# Mutating a minibinder against H/ACA ribonucleoprotein complex subunit 2

The target was H/ACA ribonucleoprotein complex subunit 2, from leotiomyceta.

Target sequence: MADQSAAWPLADDALQQEILDLVQQCQHYRQLKKGANEATKTLNRGVSELIILAADTNPLSIVLHLPLLSEDKNVPYVYVKSKTALGRACGVSRAVIAASITSNEGSELAGPIRALRDKIERLAI

Starting binder: HLSEAQWEYIHRYLLGKRARHAHRRRVFTAIKDSPESSEEERRLYQAYLRKVSEYEREAERKIREAEAKLAEFQ

The predicted pose of the binder on its target:
């Protein structure tokens, strides 16, 4: 069985809310891809700014390739506690186990995305 | 040409990456070796451990490169 420590780094409640708020904004601005397969594609294409994963994914192993690929592509990644909360932030009624915030330099969200990436990079020292 | 400060940042980042892969190795090994793990889980985590080994070697190589570059500023 996947160990809870494999879902690392895990956002605390305050950071989780910041992440989910930004995901919701990115969905509105069409800077969000949902699902493990879509997140994988954004990493391989070099258009991902940040990967968000759900720590309560069961089995967790179905998303574990994403941290490894993110490390390979030098993209920050972070776990939130709840796939249902991530799904809600993504604008869907189903659980979402992985999401990718995509690049858009002209976006009003470029600054907030950069700020959140910086916070997440400091977690994963 | 990168500055000394830029190489210091790269070096710290790579040390962090090495530490993250070392943590991942410990966790994946514990899961693979757990008596509660299914055979399918053991195979999957063994495959992930092979990838972790690749990334550890890559990080170590890059760390040595960054250290050599930093030595040029002495």
């Amino acid at each position: 069985m996947a160990d809870q420590s494999a879902a690392w780094p895990l956002a605390d409640d305050a950071l989780q809310q910041e992440i989910l708020d930004l995901v919701q904004q990115c969905q509105h601005y069409r800077q969000l891809k949902k699902g493990a397969n879509e997140a994988t594609k954004t990493l391989n294409r070099g258009v991902s700014e940040l990967i968000i994963l759900a720590a309560d994914t069961n089995p967790l192993s179905i998303v574990l390739h994403l941290p490894l690929l993110s490390e390979d592509k030098n993209v920050p990644y972070v776990y939130v506690k709840s796939k249902t909360a991530l799904g809600r932030a993504c604008g869907v009624s189903r659980a979402v186990i992985a999401a990718s915030i995509t690049s858009n330099e002209g976006s009003e969200l470029a600054g907030p995305i950069r700020a959140l990436r910086d916070k997440i990079e400091r977690l994963a020292i | 040409h990168l500055s000394e400060a830029q190489w210091e940042y790269i070096h710290r980042y790579l040390l962090g990456k090495r530490a993250r892969h070392a943590h991942r190795r410990r966790v994946f090994t514990a899961i693979k070796d757990s008596p509660e793990s299914s055979e399918e889980e053991r195979r999957l985590y063994q495959a992930y451990l092979r990838k972790v080994s690749e990334y550890e070697r890559e990080a170590e190589r890059k760390i040595r490169e960054a250290e050599a570059k930093l030595a040029e500023f002495q």

All structures and binding changes here were computed, not measured.

## 1. Y55L

Y55, on the binder's second helix, rested against target L68 and D72. With Y55L, predicted binding rose sharply, and this variant became the current lead. Leucine kept both contacts and added target E71, while binder K51 gained a salt bridge to D72. The smaller side chain may have let its neighbors settle closer.

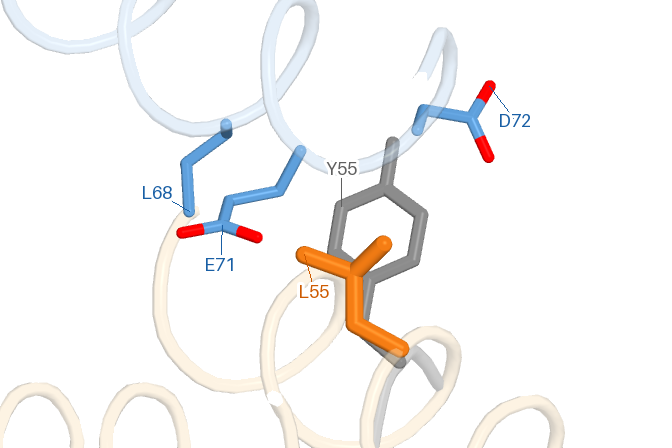
Y55L beside target L68, E71 and D72, with the old side chain gray, the new one orange and target residues blue. The close-ups each come from a single predicted structure, whose polar contacts are dashed; the text counts only contacts that most of the models share.

## 2. K17R

K17, on the binder's first helix, formed a salt bridge with target E71 and hydrogen bonds to its backbone and to N74. The model judged K17R strongly detrimental. Arginine held E71, but both it and binder Y13 lost N74, perhaps because the bulkier tip fitted poorly.

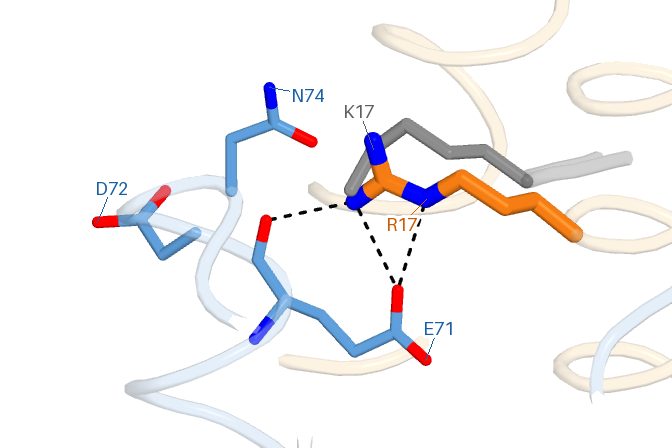
K17R with target E71, D72 and N74.

## 3. K17E

K17E reversed the charge of that same lysine beside target E71 and N74. The predicted interaction suffered badly. The binder shifted and its N74 bonds disappeared. Repulsion from E71, in place of a salt bridge, probably contributed.

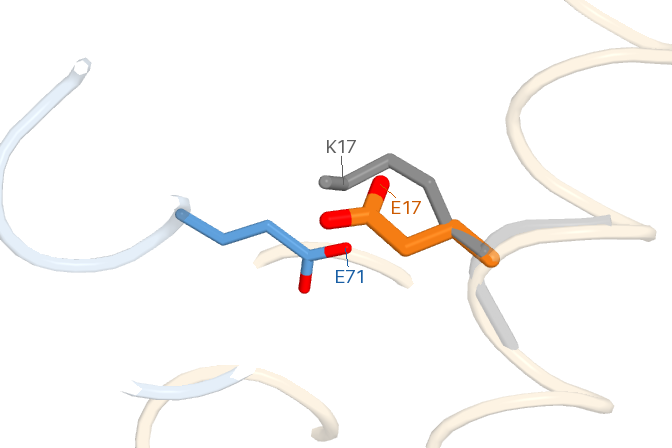
K17E near target E71, with the old binder laid onto the new pose.

## 4. Y13S, K17H and A19W

On the first helix, Y13 had bonded to target N74, K17 had held E71 and N74, and A19 had no lasting partner. Together, Y13S, K17H and A19W greatly reduced modelled binding. In a shifted pose, tryptophan reached target Q4 and W8, while positions 13 and 17 disengaged. Those losses may have outweighed the new packing, though no single mutation could be blamed.

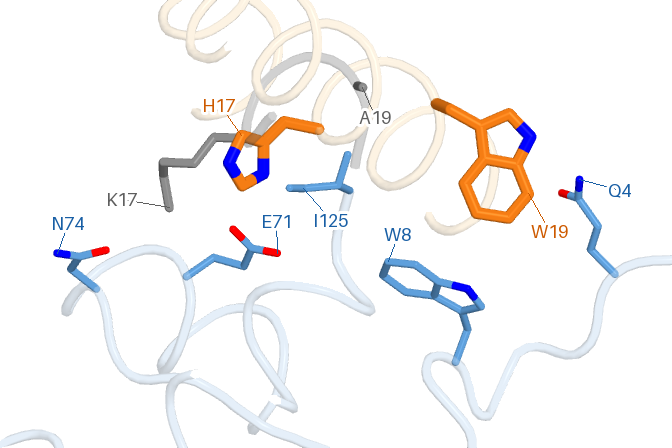
K17H and A19W with target Q4, W8, E71, N74 and I125.

## 5. K51R

Binder K51, on the second helix, lay against target L68 and paired with D72. After K51R, predicted binding hardly moved, and the lead kept lysine. Arginine made the same contacts, suggesting that either long, positive side chain could serve.

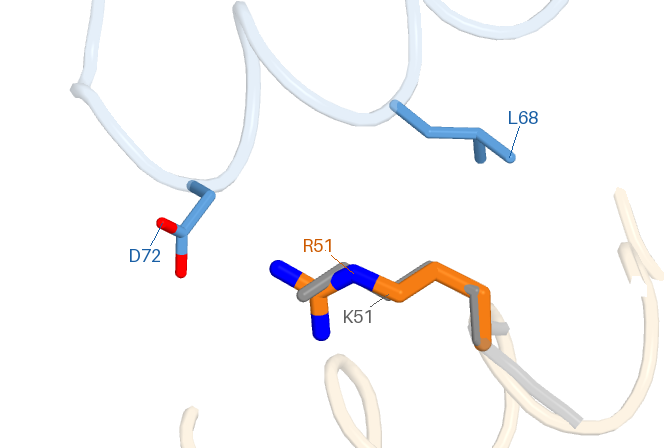
K51R with target L68 and D72.

## 6. R20K

R20, on the first helix, touched target W8, E71 and I125 and formed a salt bridge with E71. The computed verdict on R20K was heavily unfavorable. Lysine kept the bridge and touched W8 and A124, but binder K17 lost its hydrogen bonds. Charge alone seemed insufficient without arginine's broad, flat tip.

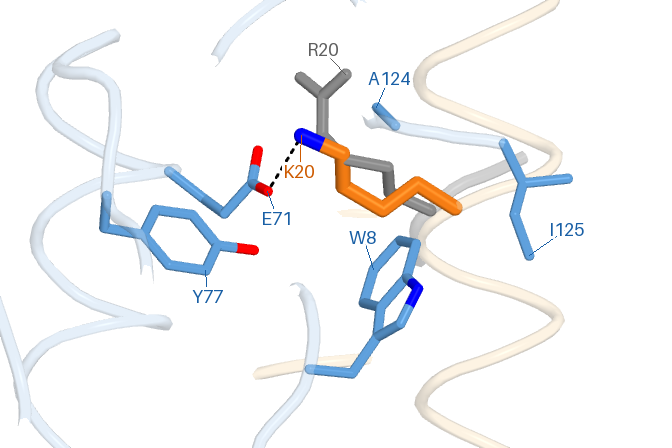
R20K with target W8, E71, Y77, A124 and I125.

## 7. Y9R, K17D and F28Y

Along the first helix, Y9 had grazed target E121, K17 had held E71 and N74, and F28 had leaned on L64. The predicted interaction benefited from Y9R, K17D and F28Y together, and all three entered the current lead.

The pose shifted. Y28 hydrogen-bonded to the target's L64 backbone and met L68, while R9 had no stable partner and D17 only brushed N74. Binder R20 traded its E71 salt bridge for a bond to the target's E121 backbone, and binder H21 bonded to E71. These new bonds may have offset the loss of K17's.

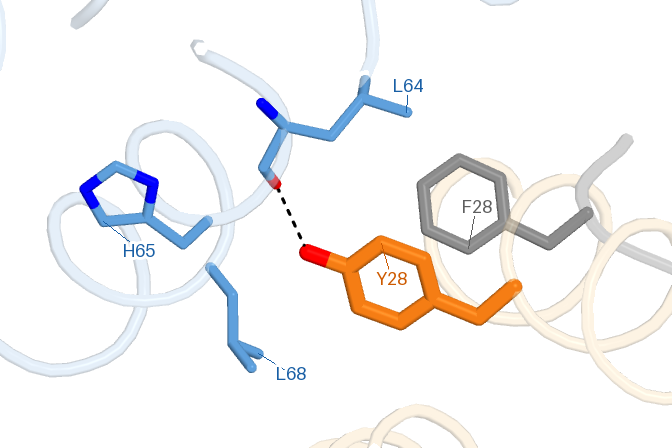
F28Y with target L64, H65 and L68.

## 8. Y28F

Y28F removed the hydroxyl that bonded to the target's L64 backbone. In this binder, it cut predicted binding steeply. Phenylalanine still contacted target L64, H65 and L68, so the hydrogen bond probably supplied something packing could not. This reversal isolated the tyrosine's value in the current lead.

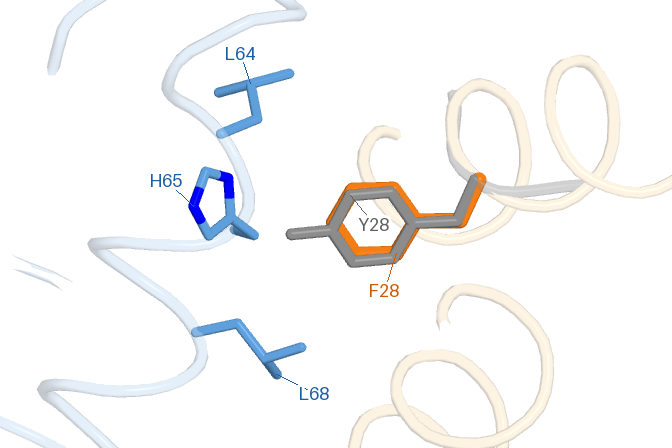
Y28F with target L64, H65 and L68, the old binder overlaid on the new pose.

## 9. R20N

Binder R20 now lay against target W8 and A124 and bonded to the E121 backbone. Per the model, binding fell a long way after R20N. Asparagine touched W8 and E71 but was apparently too short to reach E121 and A124.

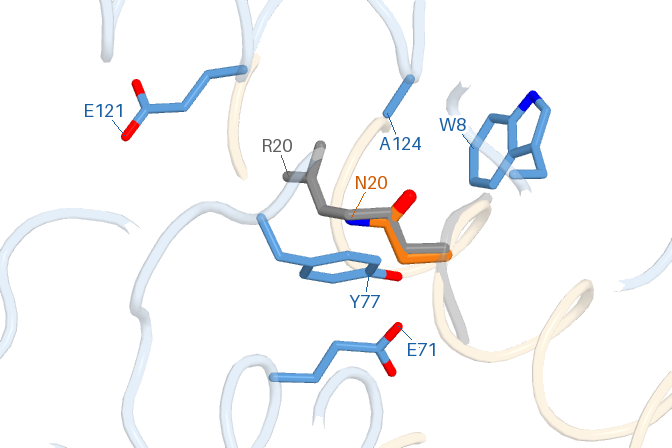
R20N with target W8, E71, Y77, E121 and A124.

## 10. K51Y

K51Y replaced the lysine that touched target L68 and paired with D72. The model rated it very harmful. The binder could not be placed reliably, so no new contacts explained the result, though losing the salt bridge was a plausible cause.

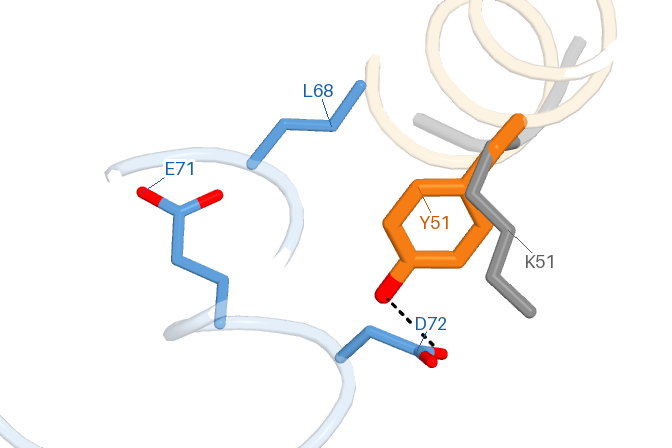
K51Y with target L68, E71 and D72.

## 11. R20H, H21Y and H23K

On the first helix, R20 had engaged target W8, E121 and A124, H21 had bonded to E71, and H23 had contacted S5, A6 and W8. With R20H, H21Y and H23K, the modelled interaction suffered severely. No dependable pose emerged. The result fitted the earlier sensitivity of R20, but the three effects could not be separated.

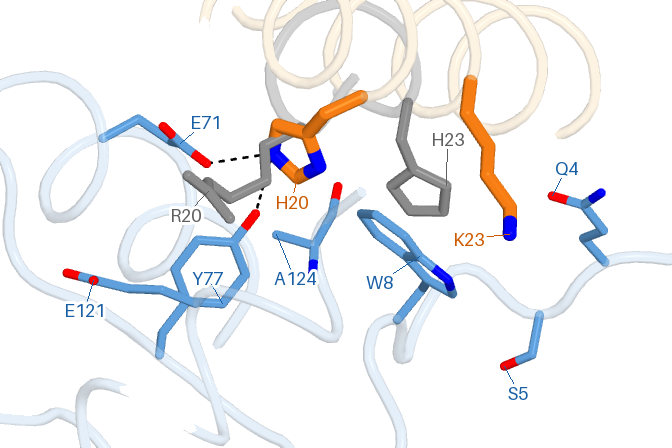
R20H and H23K with target Q4, S5, W8, E71, Y77, E121 and A124.

## 12. Y28R

Binder Y28 bonded to the target's L64 backbone and rested on L68. Y28R drastically reduced predicted binding. The binder's placement became uncertain, leaving no contacts to interpret. A flexible, charged hydrogen-bond donor may have been a poor substitute for an aromatic one beside two leucines.

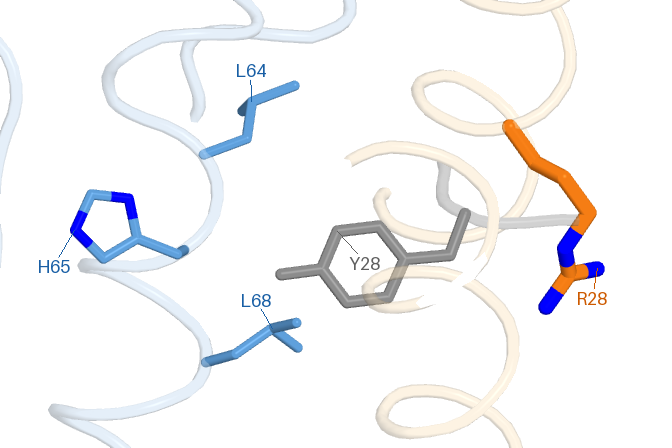
Y28R with target L64, H65 and L68.

## 13. H23N, R24L and I31A

On the first helix, H23 had contacted target S5, A6 and W8, and I31 had skimmed L64. R24 had covered target P67 and L68 while bonding to E71 and Y77. Together, H23N, R24L and I31A left computed binding about level, and the lead stood.

N23 kept only W8, L24 kept P67 and L68, and A31 had no steady contact. Binder R20 regained its E71 salt bridge and R26 bonded to the target's S5 backbone, so gains and losses may have cancelled.

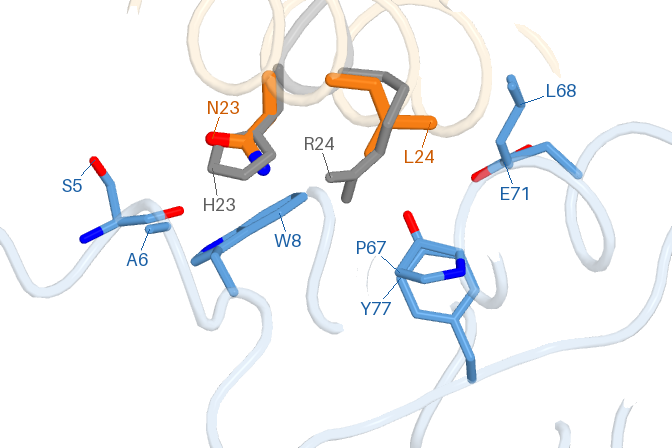
R24L and H23N with target S5, A6, W8, P67, L68, E71 and Y77.

## 14. R24L

R24L alone replaced the arginine that contacted target P67, L68, E71 and Y77. The model found it beneficial, and it joined the current lead. Leucine stayed against P67 and L68, binder R20 swapped its E121 bond for the E71 salt bridge, and binder V27 reached target L64. A nonpolar side chain probably suited this patch, and the comparison suggested that H23N and I31A together had masked the benefit.

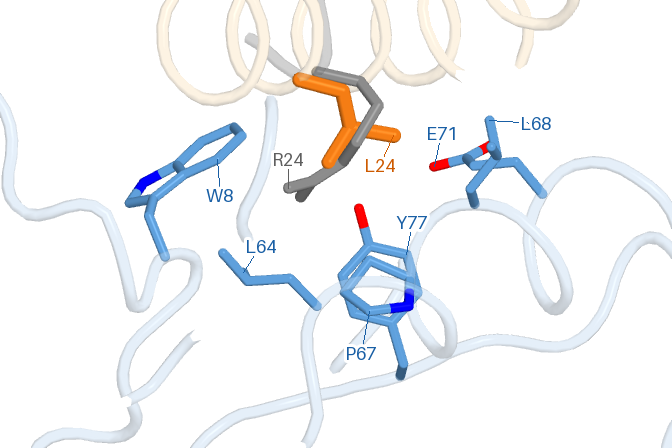
R24L with target W8, L64, P67, L68, E71 and Y77.

## 15. G16N

G16, on the first helix, made only glancing contact with target A124. The predicted interaction was essentially unaffected by G16N, so glycine stayed. Asparagine bonded to the target's E121 and I125 backbones and touched A124 and I125. The contacts did not explain the lack of gain.

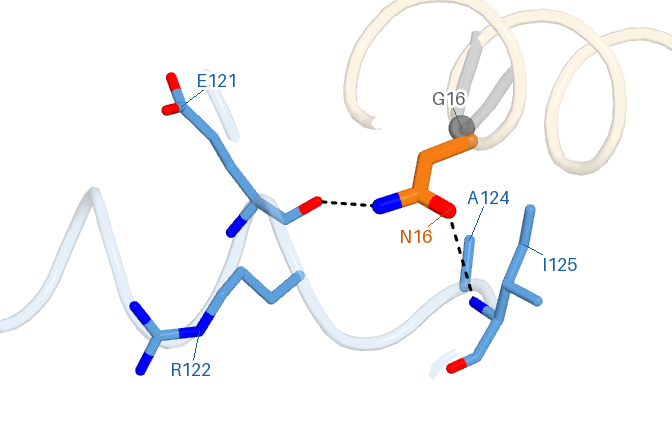
G16N with target E121, R122, A124 and I125.

## 16. H21K

Binder H21 sat against target E71 and hydrogen-bonded to it. H21K did not appreciably alter modelled binding and was not kept. Lysine made a salt bridge to E71 instead, apparently an even trade.

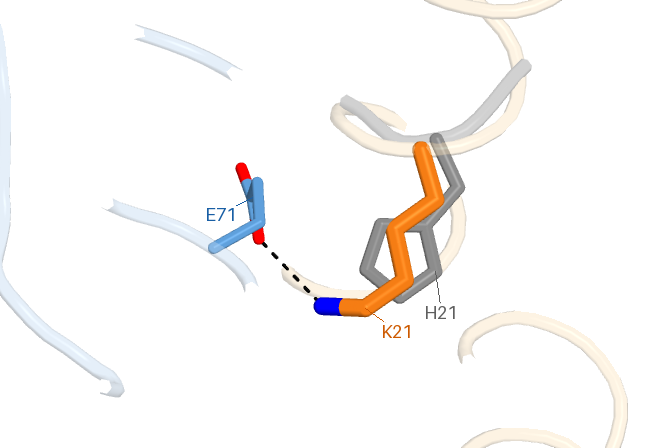
H21K with target E71.

## What this target wants from a binder

The best design was variant 14, carrying Y9R, K17D, R24L, F28Y and Y55L. Its predicted binding was far better than the starting binder's, with a confidently modelled interface.

Final sequence: HLSEAQWERIHRYLLGDRARHAHLRRVYTAIKDSPESSEEERRLYQAYLRKVSELEREAERKIREAEAKLAEFQ

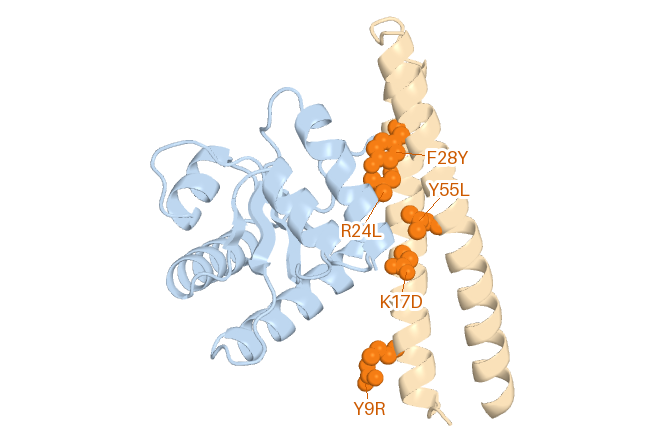
The final complex, with the target pale blue, the binder pale orange and side chains that differ from the start as orange spheres.

The predictions favored covering the target's L64, P67 and L68 patch with leucine at binder position 24 and tyrosine at 28, whose hydroxyl reached the L64 backbone. They also preferred leucine over tyrosine at 55. Around that packing, they favored arginine at 20, against target W8 and E71, and a long, positive side chain at 51 for target D72. Histidine or lysine at 21 served E71 about equally.

The predictions argued against replacing binder R20 or Y28, even with close relatives, and against tyrosine at 51. Position 17 depended on context: both single replacements of lysine fared badly, yet aspartate was tolerated alongside Y9R and F28Y in a shifted pose. Extra hydrogen bonds, as at binder position 16, did not guarantee better predicted binding.